Side-chain replacements in a minibinder against an N-acetyltransferase domain protein

The target is a protein containing an N-acetyltransferase domain, and the binder is a helical minibinder of 88 residues.

Target sequence: MTAAAMDDYTLREGQDLARDDVVGLYQANRWSSATKPDLLMTALGNSDSVVTAWADDTLIGLGNALSDGALVVYYPHLLVHPDWHGKGVGRAIIARLQERYAGFHQHALISDAEAVGFYQRCGFTKAGDCQAMWIYAGGDG

Starting binder sequence: SRVLTRHEENAVRQLARLRRAARRAGALYERVRRGDPEARKQLEIALRQAFYKVEDVENALENVDDGEAAREAREIKEALLGIVESLQ

In silico complex, binder last:
């Protein structure tokens, strides 16, 4: 048994994603947006960029970015298939996104409480005296 | 007319994004040529984004046979490289 067969994955960039792959990843993570597949595919298609991770033909991770192309980038989704947690996939995805938007004034996201430490290790900090404000009408993610 | 495939829709979208990024870089370049010191840093960011958008079009065209889109992306890339060379 080789490490390559168990731990190999590749990153791809692009929004040309098959619906079943995307829905499968979101369902595996139990994200509620999997129950709204038309909206999910529209949102990913309208994103400024998407980075995906693949173990052979299986989609195992995804992160997207929304941006004005000049000043601000926001990272609404970052998820990794549960079987691939703890293997650096999420870190690799966010690093590829951070490289693309290097030099922007603001890289923003809203983290689950459990993921704050992960994002801090990726170089994010809590936003000082700023507060997140939202009107929320959905389920989880 | 016909319904576009998902691949073709993606390519159209990426090319439109590239055109917009290139126009912004061009406008900033004109400000730099006129001696606007604030435009230089903005131009560096805009050029980096435009080159990423070139890559996005190139990736999209791996799944679409569209010679006109490929030629346009190449022409934009060459224009962007010309700006980079003029700043060095």
């Amino acid at each position: 048994m080789t490490a390559a067969a168990m731990d190999d994955y590749t990153l791809r960039e692009g929004q040309d994603l098959a619906r079943d792959d995307v829905v499968g990843l979101y369902q595996a993570n139990r994200w509620s947006s999997a129950t709204k597949p038309d909206l999910l595919m529209t949102a990913l298609g309208n994103s400024d960029s998407v980075v995906t991770a693949w173990a052979d033909d299986t989609l195992i991770g995804l992160g997207n970015a929304l941006s004005d192309g000049a000043l601000v980038v926001y990272y609404p989704h970052l998820l990794v298939h549960p079987d691939w947690h703890g293997k650096g996939v999420g870190r690799a995805i966010i690093a590829r996104l951070q490289e693309r938007y290097a030099g922007f004034h603001q890289h923003a996201l809203i983290s689950d409480a459990e993921a704050v430490g992960f994002y801090q290790r990726c170089g994010f900090t809590k936003a000082g005296d700023c507060q997140a404000m939202w009107i929320y009408a959905g389920g989880d993610g | 007319s016909r319904v576009l495939t998902r691949h073709e829709e993606n390519a159209v979208r990426q090319l439109a994004r590239l055109r917009r990024a290139a126009r912004r870089a061009g406008a900033l370049y004109e400000r730099v040529r006129r001696g606007d010191p604030e435009a230089r840093k903005q131009l560096e960011i805009a050029l980096r984004q435009a080159f990423y958008k070139v890559e996005d079009v190139e990736n999209a065209l791996e799944n679409v046979d569209d010679g006109e889109a490929a030629r346009e992306a190449r022409e934009i890339k060459e224009a962007l490289l010309g700006i980079v060379e003029s700043l060095q």

The site consists largely of loops and the adjoining ends of helices and strands. Initially, the binder's first helix meets the target around Gln15, Asp16 and the backbone from Gly45 to Ser47. Its second helix faces the target's Glu13, Asp48, Glu99, Arg100 and Phe104. All structures and binding effects described here are computed, and none is measured. Each candidate is built from, and compared with, the best design so far, called the baseline.

From what the model says, the first candidate, combining A11V, K53R and N63K, likely diminishes binding. In the starting binder, Lys53 forms a salt bridge with the target's Asp48, Asn63 hydrogen-bonds to Asp16, and Ala11 has no steady contact. The candidate cannot be placed reliably on the target, so the responsible replacement is unknown and the baseline stays.

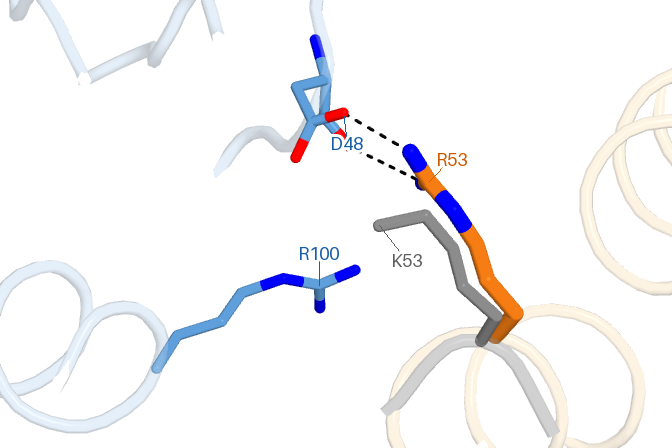
K53R beside Asp48 and Arg100, with the old side chain in gray, the new one in orange and target residues in blue. Throughout, dashed lines are the polar contacts of just the one model drawn; a bond that most other predictions lack is treated as absent in the text.

The paired change R17K and R24Y is predicted to help binding. On the first helix, the binder's Arg17 hydrogen-bonds to the target backbone at Gly45, Asn46 and Ser47, whereas lysine bonds to Gln15 and the backbone of Ser47 and Asp48. Further along, Tyr24 rests against the target's Ala70, which arginine only grazed. A repulsion between the binder's Glu55 and the target's Glu13 also disappears. Any of these shifts could contribute, and both replacements enter the baseline.

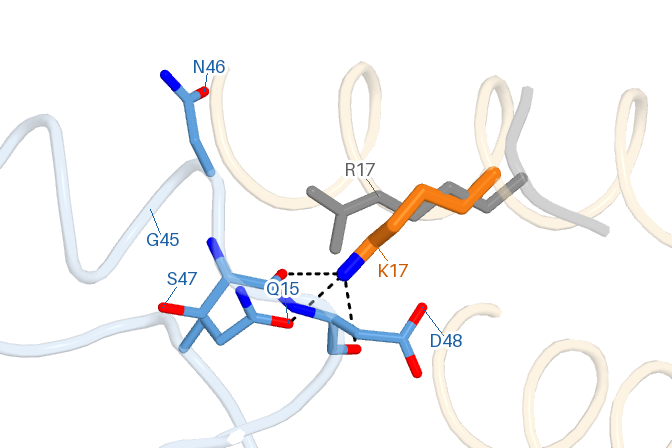
R17K with target residues Gln15 and Gly45 to Asp48.

Predicted affinity after R6I, R48A and Q49M stands about level with that of the baseline. The binder's Ile6 still touches Asp16 but gives up arginine's salt bridge to it. On the second helix, Ala48 loses a hydrogen bond to the target's Glu99 backbone, while Met49 trades one to the Arg100 backbone for packing, still touching Tyr101 and Phe104. These polar contacts may be dispensable, or offset by a new bond from the binder's Lys53 to the Asp48 backbone. Nothing is carried forward.

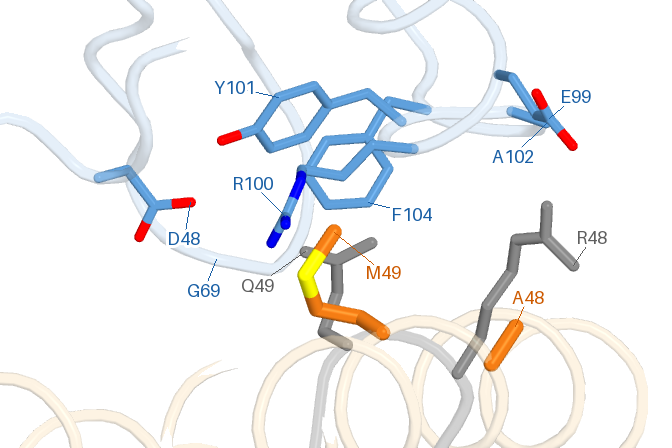
Q49M and R48A with target residues Asp48, Gly69, Glu99 to Ala102 and Phe104.

Here Q14E is examined, and modelled binding is essentially unaffected. The binder's Gln14, on the first helix, hydrogen-bonds to the target's Gln15, which glutamate only brushes. That bond appears to be worth little, perhaps because water can satisfy both partners. The baseline is kept.

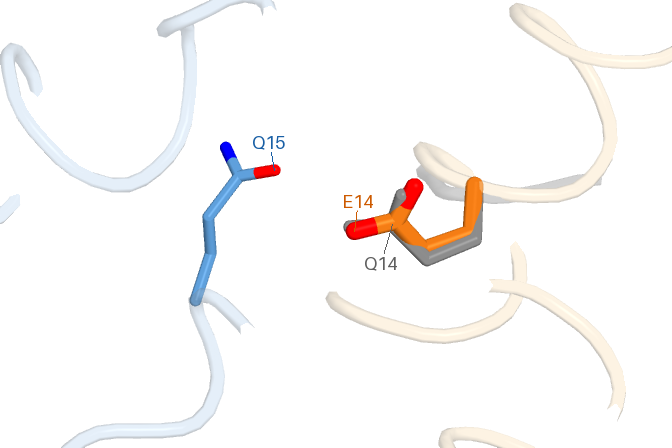
Q14E beside the target's Gln15.

Introduce N10F and the prediction is a steep decline in binding. The binder's Asn10 lies against the target's Asp16, and with phenylalanine no dependable arrangement of the complex emerges. A bulky nonpolar ring probably fits poorly against this charged loop residue. Asparagine stays.

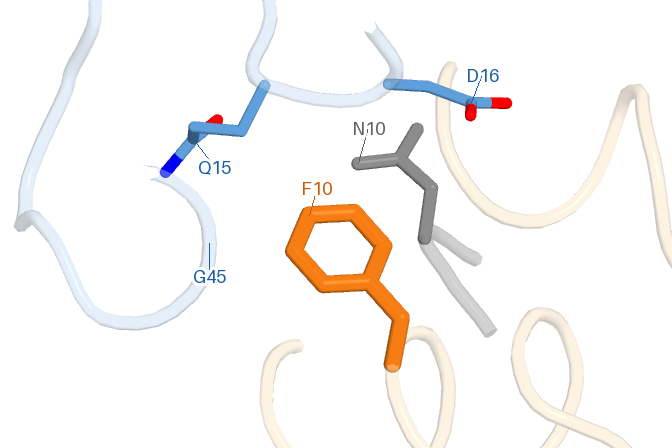
N10F with target residues Gln15, Asp16 and Gly45.

Consider R6A with H7Y, a pair that tends to worsen computed binding. The binder's Arg6 pairs with the target's Asp16 and lies against Leu17 and Ala18, while alanine makes no lasting contact. Tyr7 touches Asp16 but lacks histidine's hydrogen bond. Weaker engagement of this loop is a plausible cause, despite a bond gained from the binder's Asn63 to Asp16. Neither replacement is adopted.

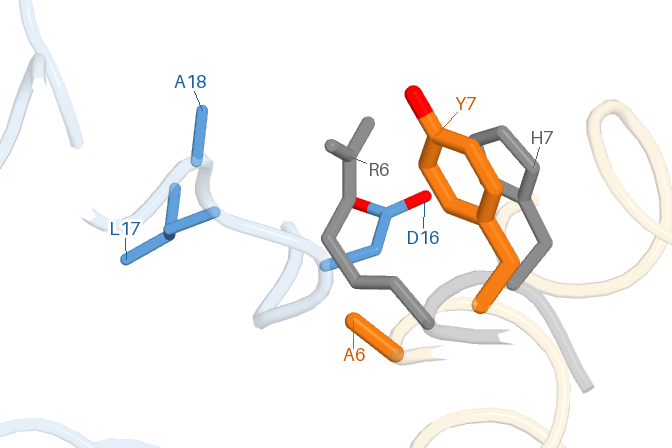
R6A and H7Y facing the target's Asp16, Leu17 and Ala18.

According to the model, Y52F with I83V likely has little effect on binding. The binder's Phe52, on the second helix, leans on the target's Arg100 as tyrosine does, suggesting that the hydroxyl is unnecessary. Position 83, on the third helix, has no steady target contact with either side chain. The baseline is unchanged.

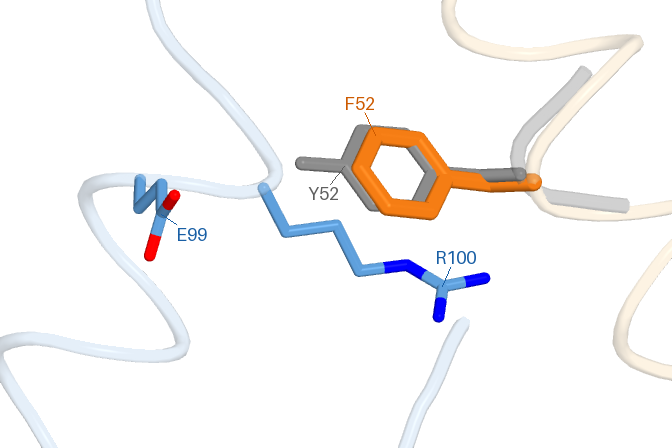
Y52F beside the target's Glu99 and Arg100.

The combined R6F and D56E change is expected to hurt binding. The binder's Phe6 touches Asp16 but loses the salt bridge and the contacts with Leu17 and Ala18. Glu56 keeps aspartate's salt bridge to the target's Arg100 and avoids its unfavorable closeness to Glu13. Because isoleucine lost the same contacts at position 6 in a neutral candidate, these changes do not fully explain the decline. The pair is discarded.

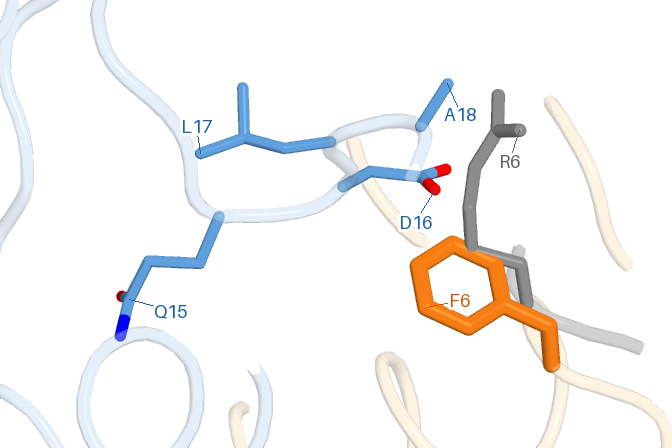
R6F with target residues Gln15 to Ala18.

Computed affinity after Y24L, R48K and V57A stands below that of the baseline. The binder's Leu24 only skims Gly69 and Ala70, where tyrosine sat against Ala70. Lys48 preserves the bond to the Glu99 backbone, and position 57 has no steady contact either way. Looser packing at position 24 is the visible difference, but the smaller Ala57 could also affect the binder's own fold. None is retained.

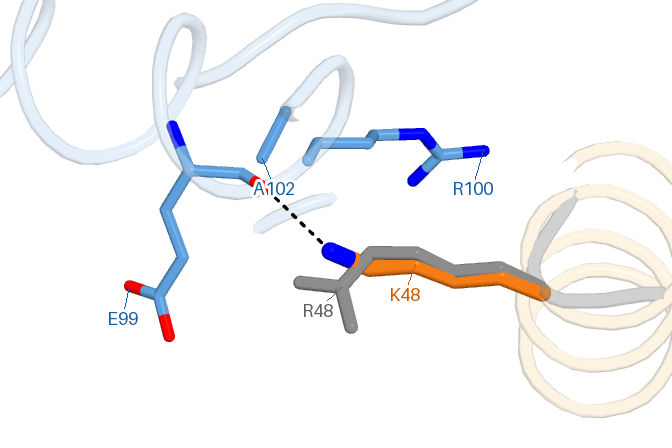
R48K near the target's Glu99, Arg100 and Ala102.

The next candidate combines K17D, R48L and Y52F. Predicted binding is sharply diminished, and the model finds no convincing placement. Y52F was tolerated earlier, as was losing the Glu99 bond of the binder's Arg48. Suspicion therefore falls on Asp17, which puts a negative charge near the target's Asp48 and cannot donate lysine's hydrogen bonds, although its effect is not isolated. The baseline stands.

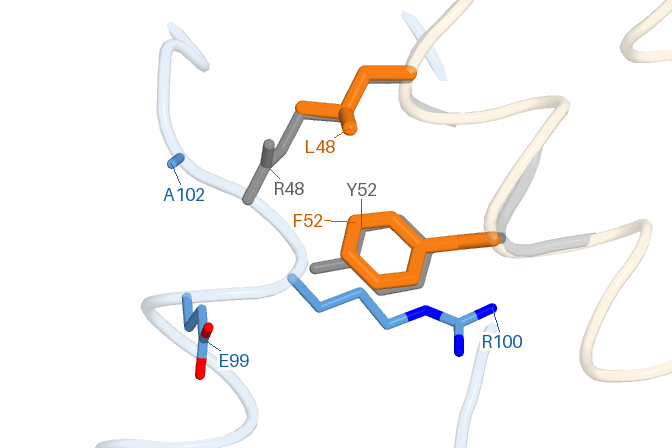
Y52F and R48L, overlaid on the earlier design's pose, with the target's Glu99, Arg100 and Ala102.

Introduce R6I, N10S and Y24F, and the result is a large decline in modelled binding. The original binder residues touch the target's Asp16 loop and Ala70, but the new contacts are too uncertain to read. R6I appeared in a neutral candidate and Y24F removes only a hydroxyl, so shortening Asn10 is a reasonable, unproven suspect. All are set aside.

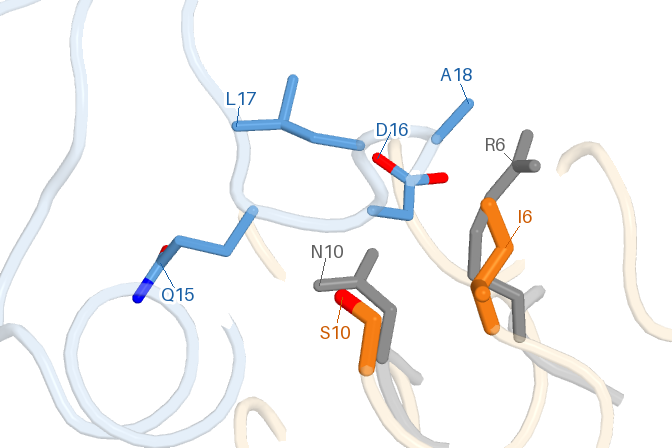
R6I and N10S with target residues Gln15 to Ala18.

Consider R6H, K17H and Y24F, which together tend to worsen predicted binding severely. Again the complex is poorly defined. Histidine is shorter than the binder's Arg6 and Lys17 and is usually uncharged, so it may fail to reproduce their bonds to Asp16 and to the backbone of Ser47 and Asp48. The baseline is retained.

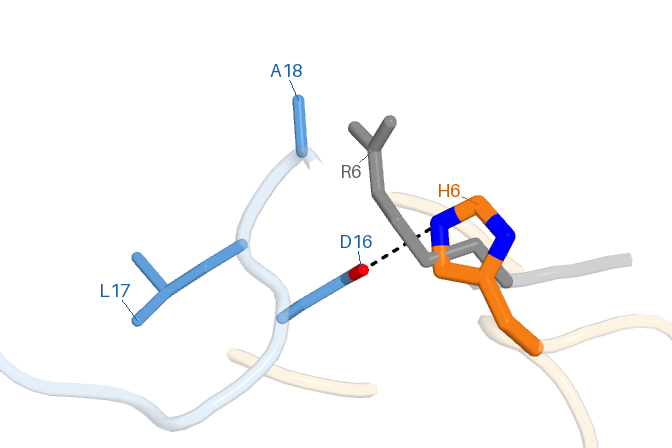
R6H facing the target's Asp16, Leu17 and Ala18.

From the model's account, R6H with K17Y likely diminishes binding. The binder's His6 hardly reaches Asp16, and Tyr17 bonds to the Asn46 backbone in place of lysine's partners, Gln15, Ser47 and Asp48. Repulsion from the target's Glu13 also moves from the binder's Asp56 to Glu55. Losing both positive charges near acidic residues may explain the result, and neither replacement is kept.

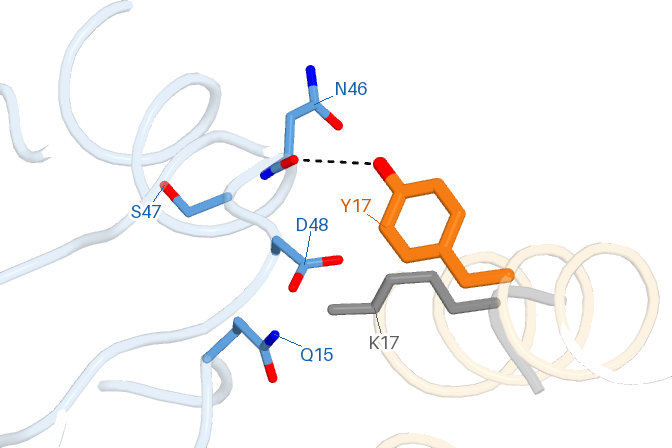
K17Y with target residues Gln15, Asn46, Ser47 and Asp48.

The Y24M change is computed to be roughly neutral for binding. The binder's Met24 makes only glancing contact with the target's Asp68, Gly69 and Ala70. Tyrosine's closer fit thus seems inessential, which also weakens the case that lost packing explains the earlier leucine candidate. Tyr24 remains.

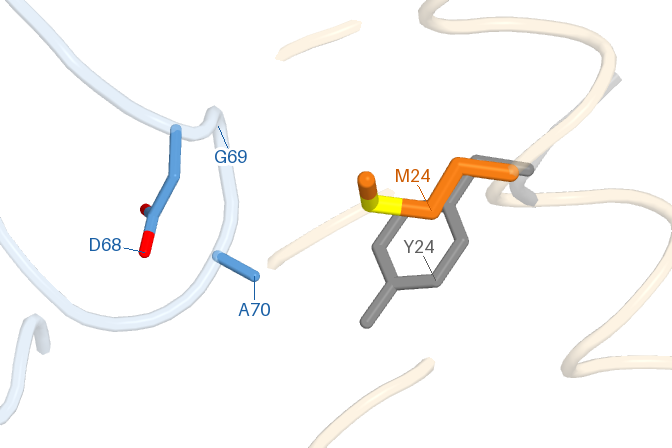
Y24M beside the target's Asp68, Gly69 and Ala70.

Expected affinity after Q14E, Y52F and K53R stands above that of the baseline. The binder's Arg53 keeps the salt bridge to the target's Asp48 and adds a hydrogen bond to its backbone, although it remains near the like-charged Arg100. Phe52 now contacts Glu99 as well as Arg100. Glu14 only brushes Gln15, and Lys17 loses its bond to Ser47. Since Q14E and Y52F appeared in neutral candidates, arginine's broad hydrogen-bonding group is a plausible contributor. However, K53R also featured in the unsuccessful first candidate, so the combination may matter. All three join the baseline.

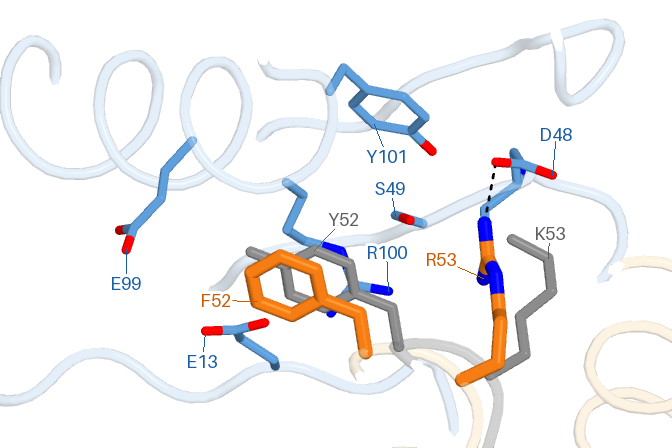
K53R and Y52F with target residues Glu13, Asp48, Ser49 and Glu99 to Tyr101.

Here Q49Y is examined, and binding is predicted to be enhanced. The binder's Gln49 bonds to the Arg100 backbone and touches Tyr101 and Phe104. Tyrosine keeps those aromatic neighbors, reaches Gly69 and hydrogen-bonds to the target's Asp48 instead, while the binder's Lys17 regains its bond to Ser47. A ring with a polar tip seems suited to this partly aromatic, partly acidic surface, offering a hydrogen bond that methionine could not. Tyr49 enters the baseline.

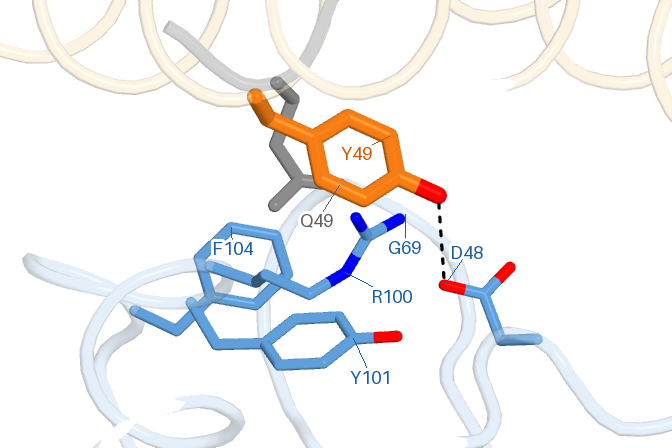
Q49Y among the target's Asp48, Gly69, Arg100, Tyr101 and Phe104.

Introduce E14T, K17N and F52Q, and what follows is a large predicted decline in binding, with no trustworthy model of the complex. The binder's Glu14 had little contact to lose. Asn17, however, lacks lysine's reach and charge, and Gln52 removes the ring lying against Glu99 and Arg100. Either loss could be responsible, and the baseline is kept.

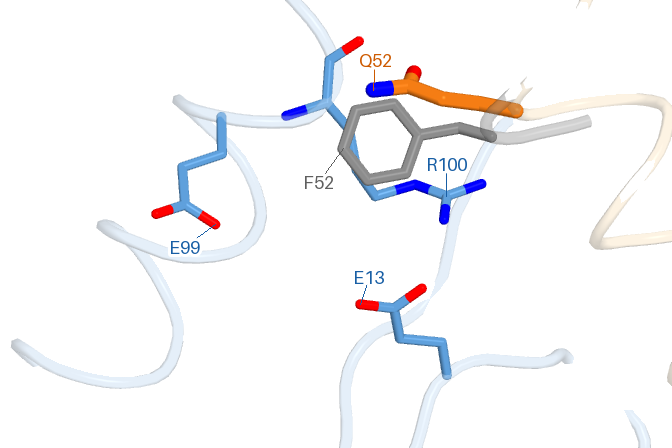
F52Q with the target's Glu13, Glu99 and Arg100.

The best design overall is therefore the Q49Y candidate, carrying Q14E, R17K, R24Y, Q49Y, Y52F and K53R. Its interface is modelled with confidence, and it is predicted to bind far better than the starting design.

Final binder sequence: SRVLTRHEENAVRELAKLRRAARYAGALYERVRRGDPEARKQLEIALRYAFFRVEDVENALENVDDGEAAREAREIKEALLGIVESLQ

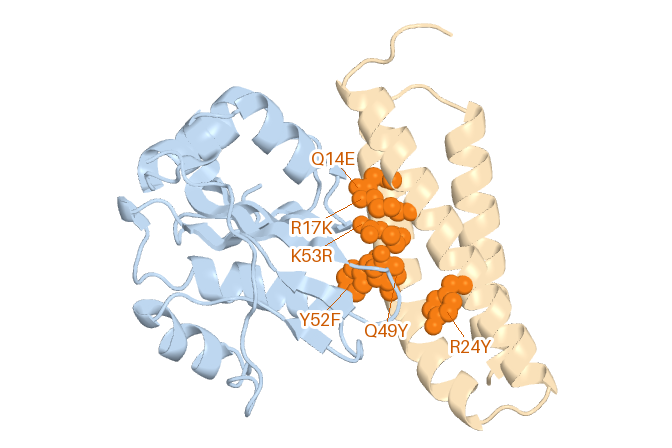
The final complex, with the target in pale blue, the binder in pale orange and side chains that differ from the start as orange spheres.

The predictions favor a binder that surrounds the target's Asp48 with hydrogen-bond donors: lysine at position 17, tyrosine at 49 and arginine at 53. Tyr49, which also covers Gly69, Tyr101 and Phe104, is the only gain traced to a single replacement. Nearby, the favored design has nonpolar Ile45 against Phe104, an aromatic ring at 52 against Arg100, and acidic Asp56 paired with that same arginine. On the first helix, the predictions favor keeping Arg6, His7 and the compact, polar Asn10 around the target's Asp16.

There appears to be more latitude at binder positions 14, 24 and 48. The predictions argue against a bulky ring at position 10 and against abandoning a long, positively charged side chain at 17. Every candidate that does the latter fares worse in the model, although always alongside other replacements.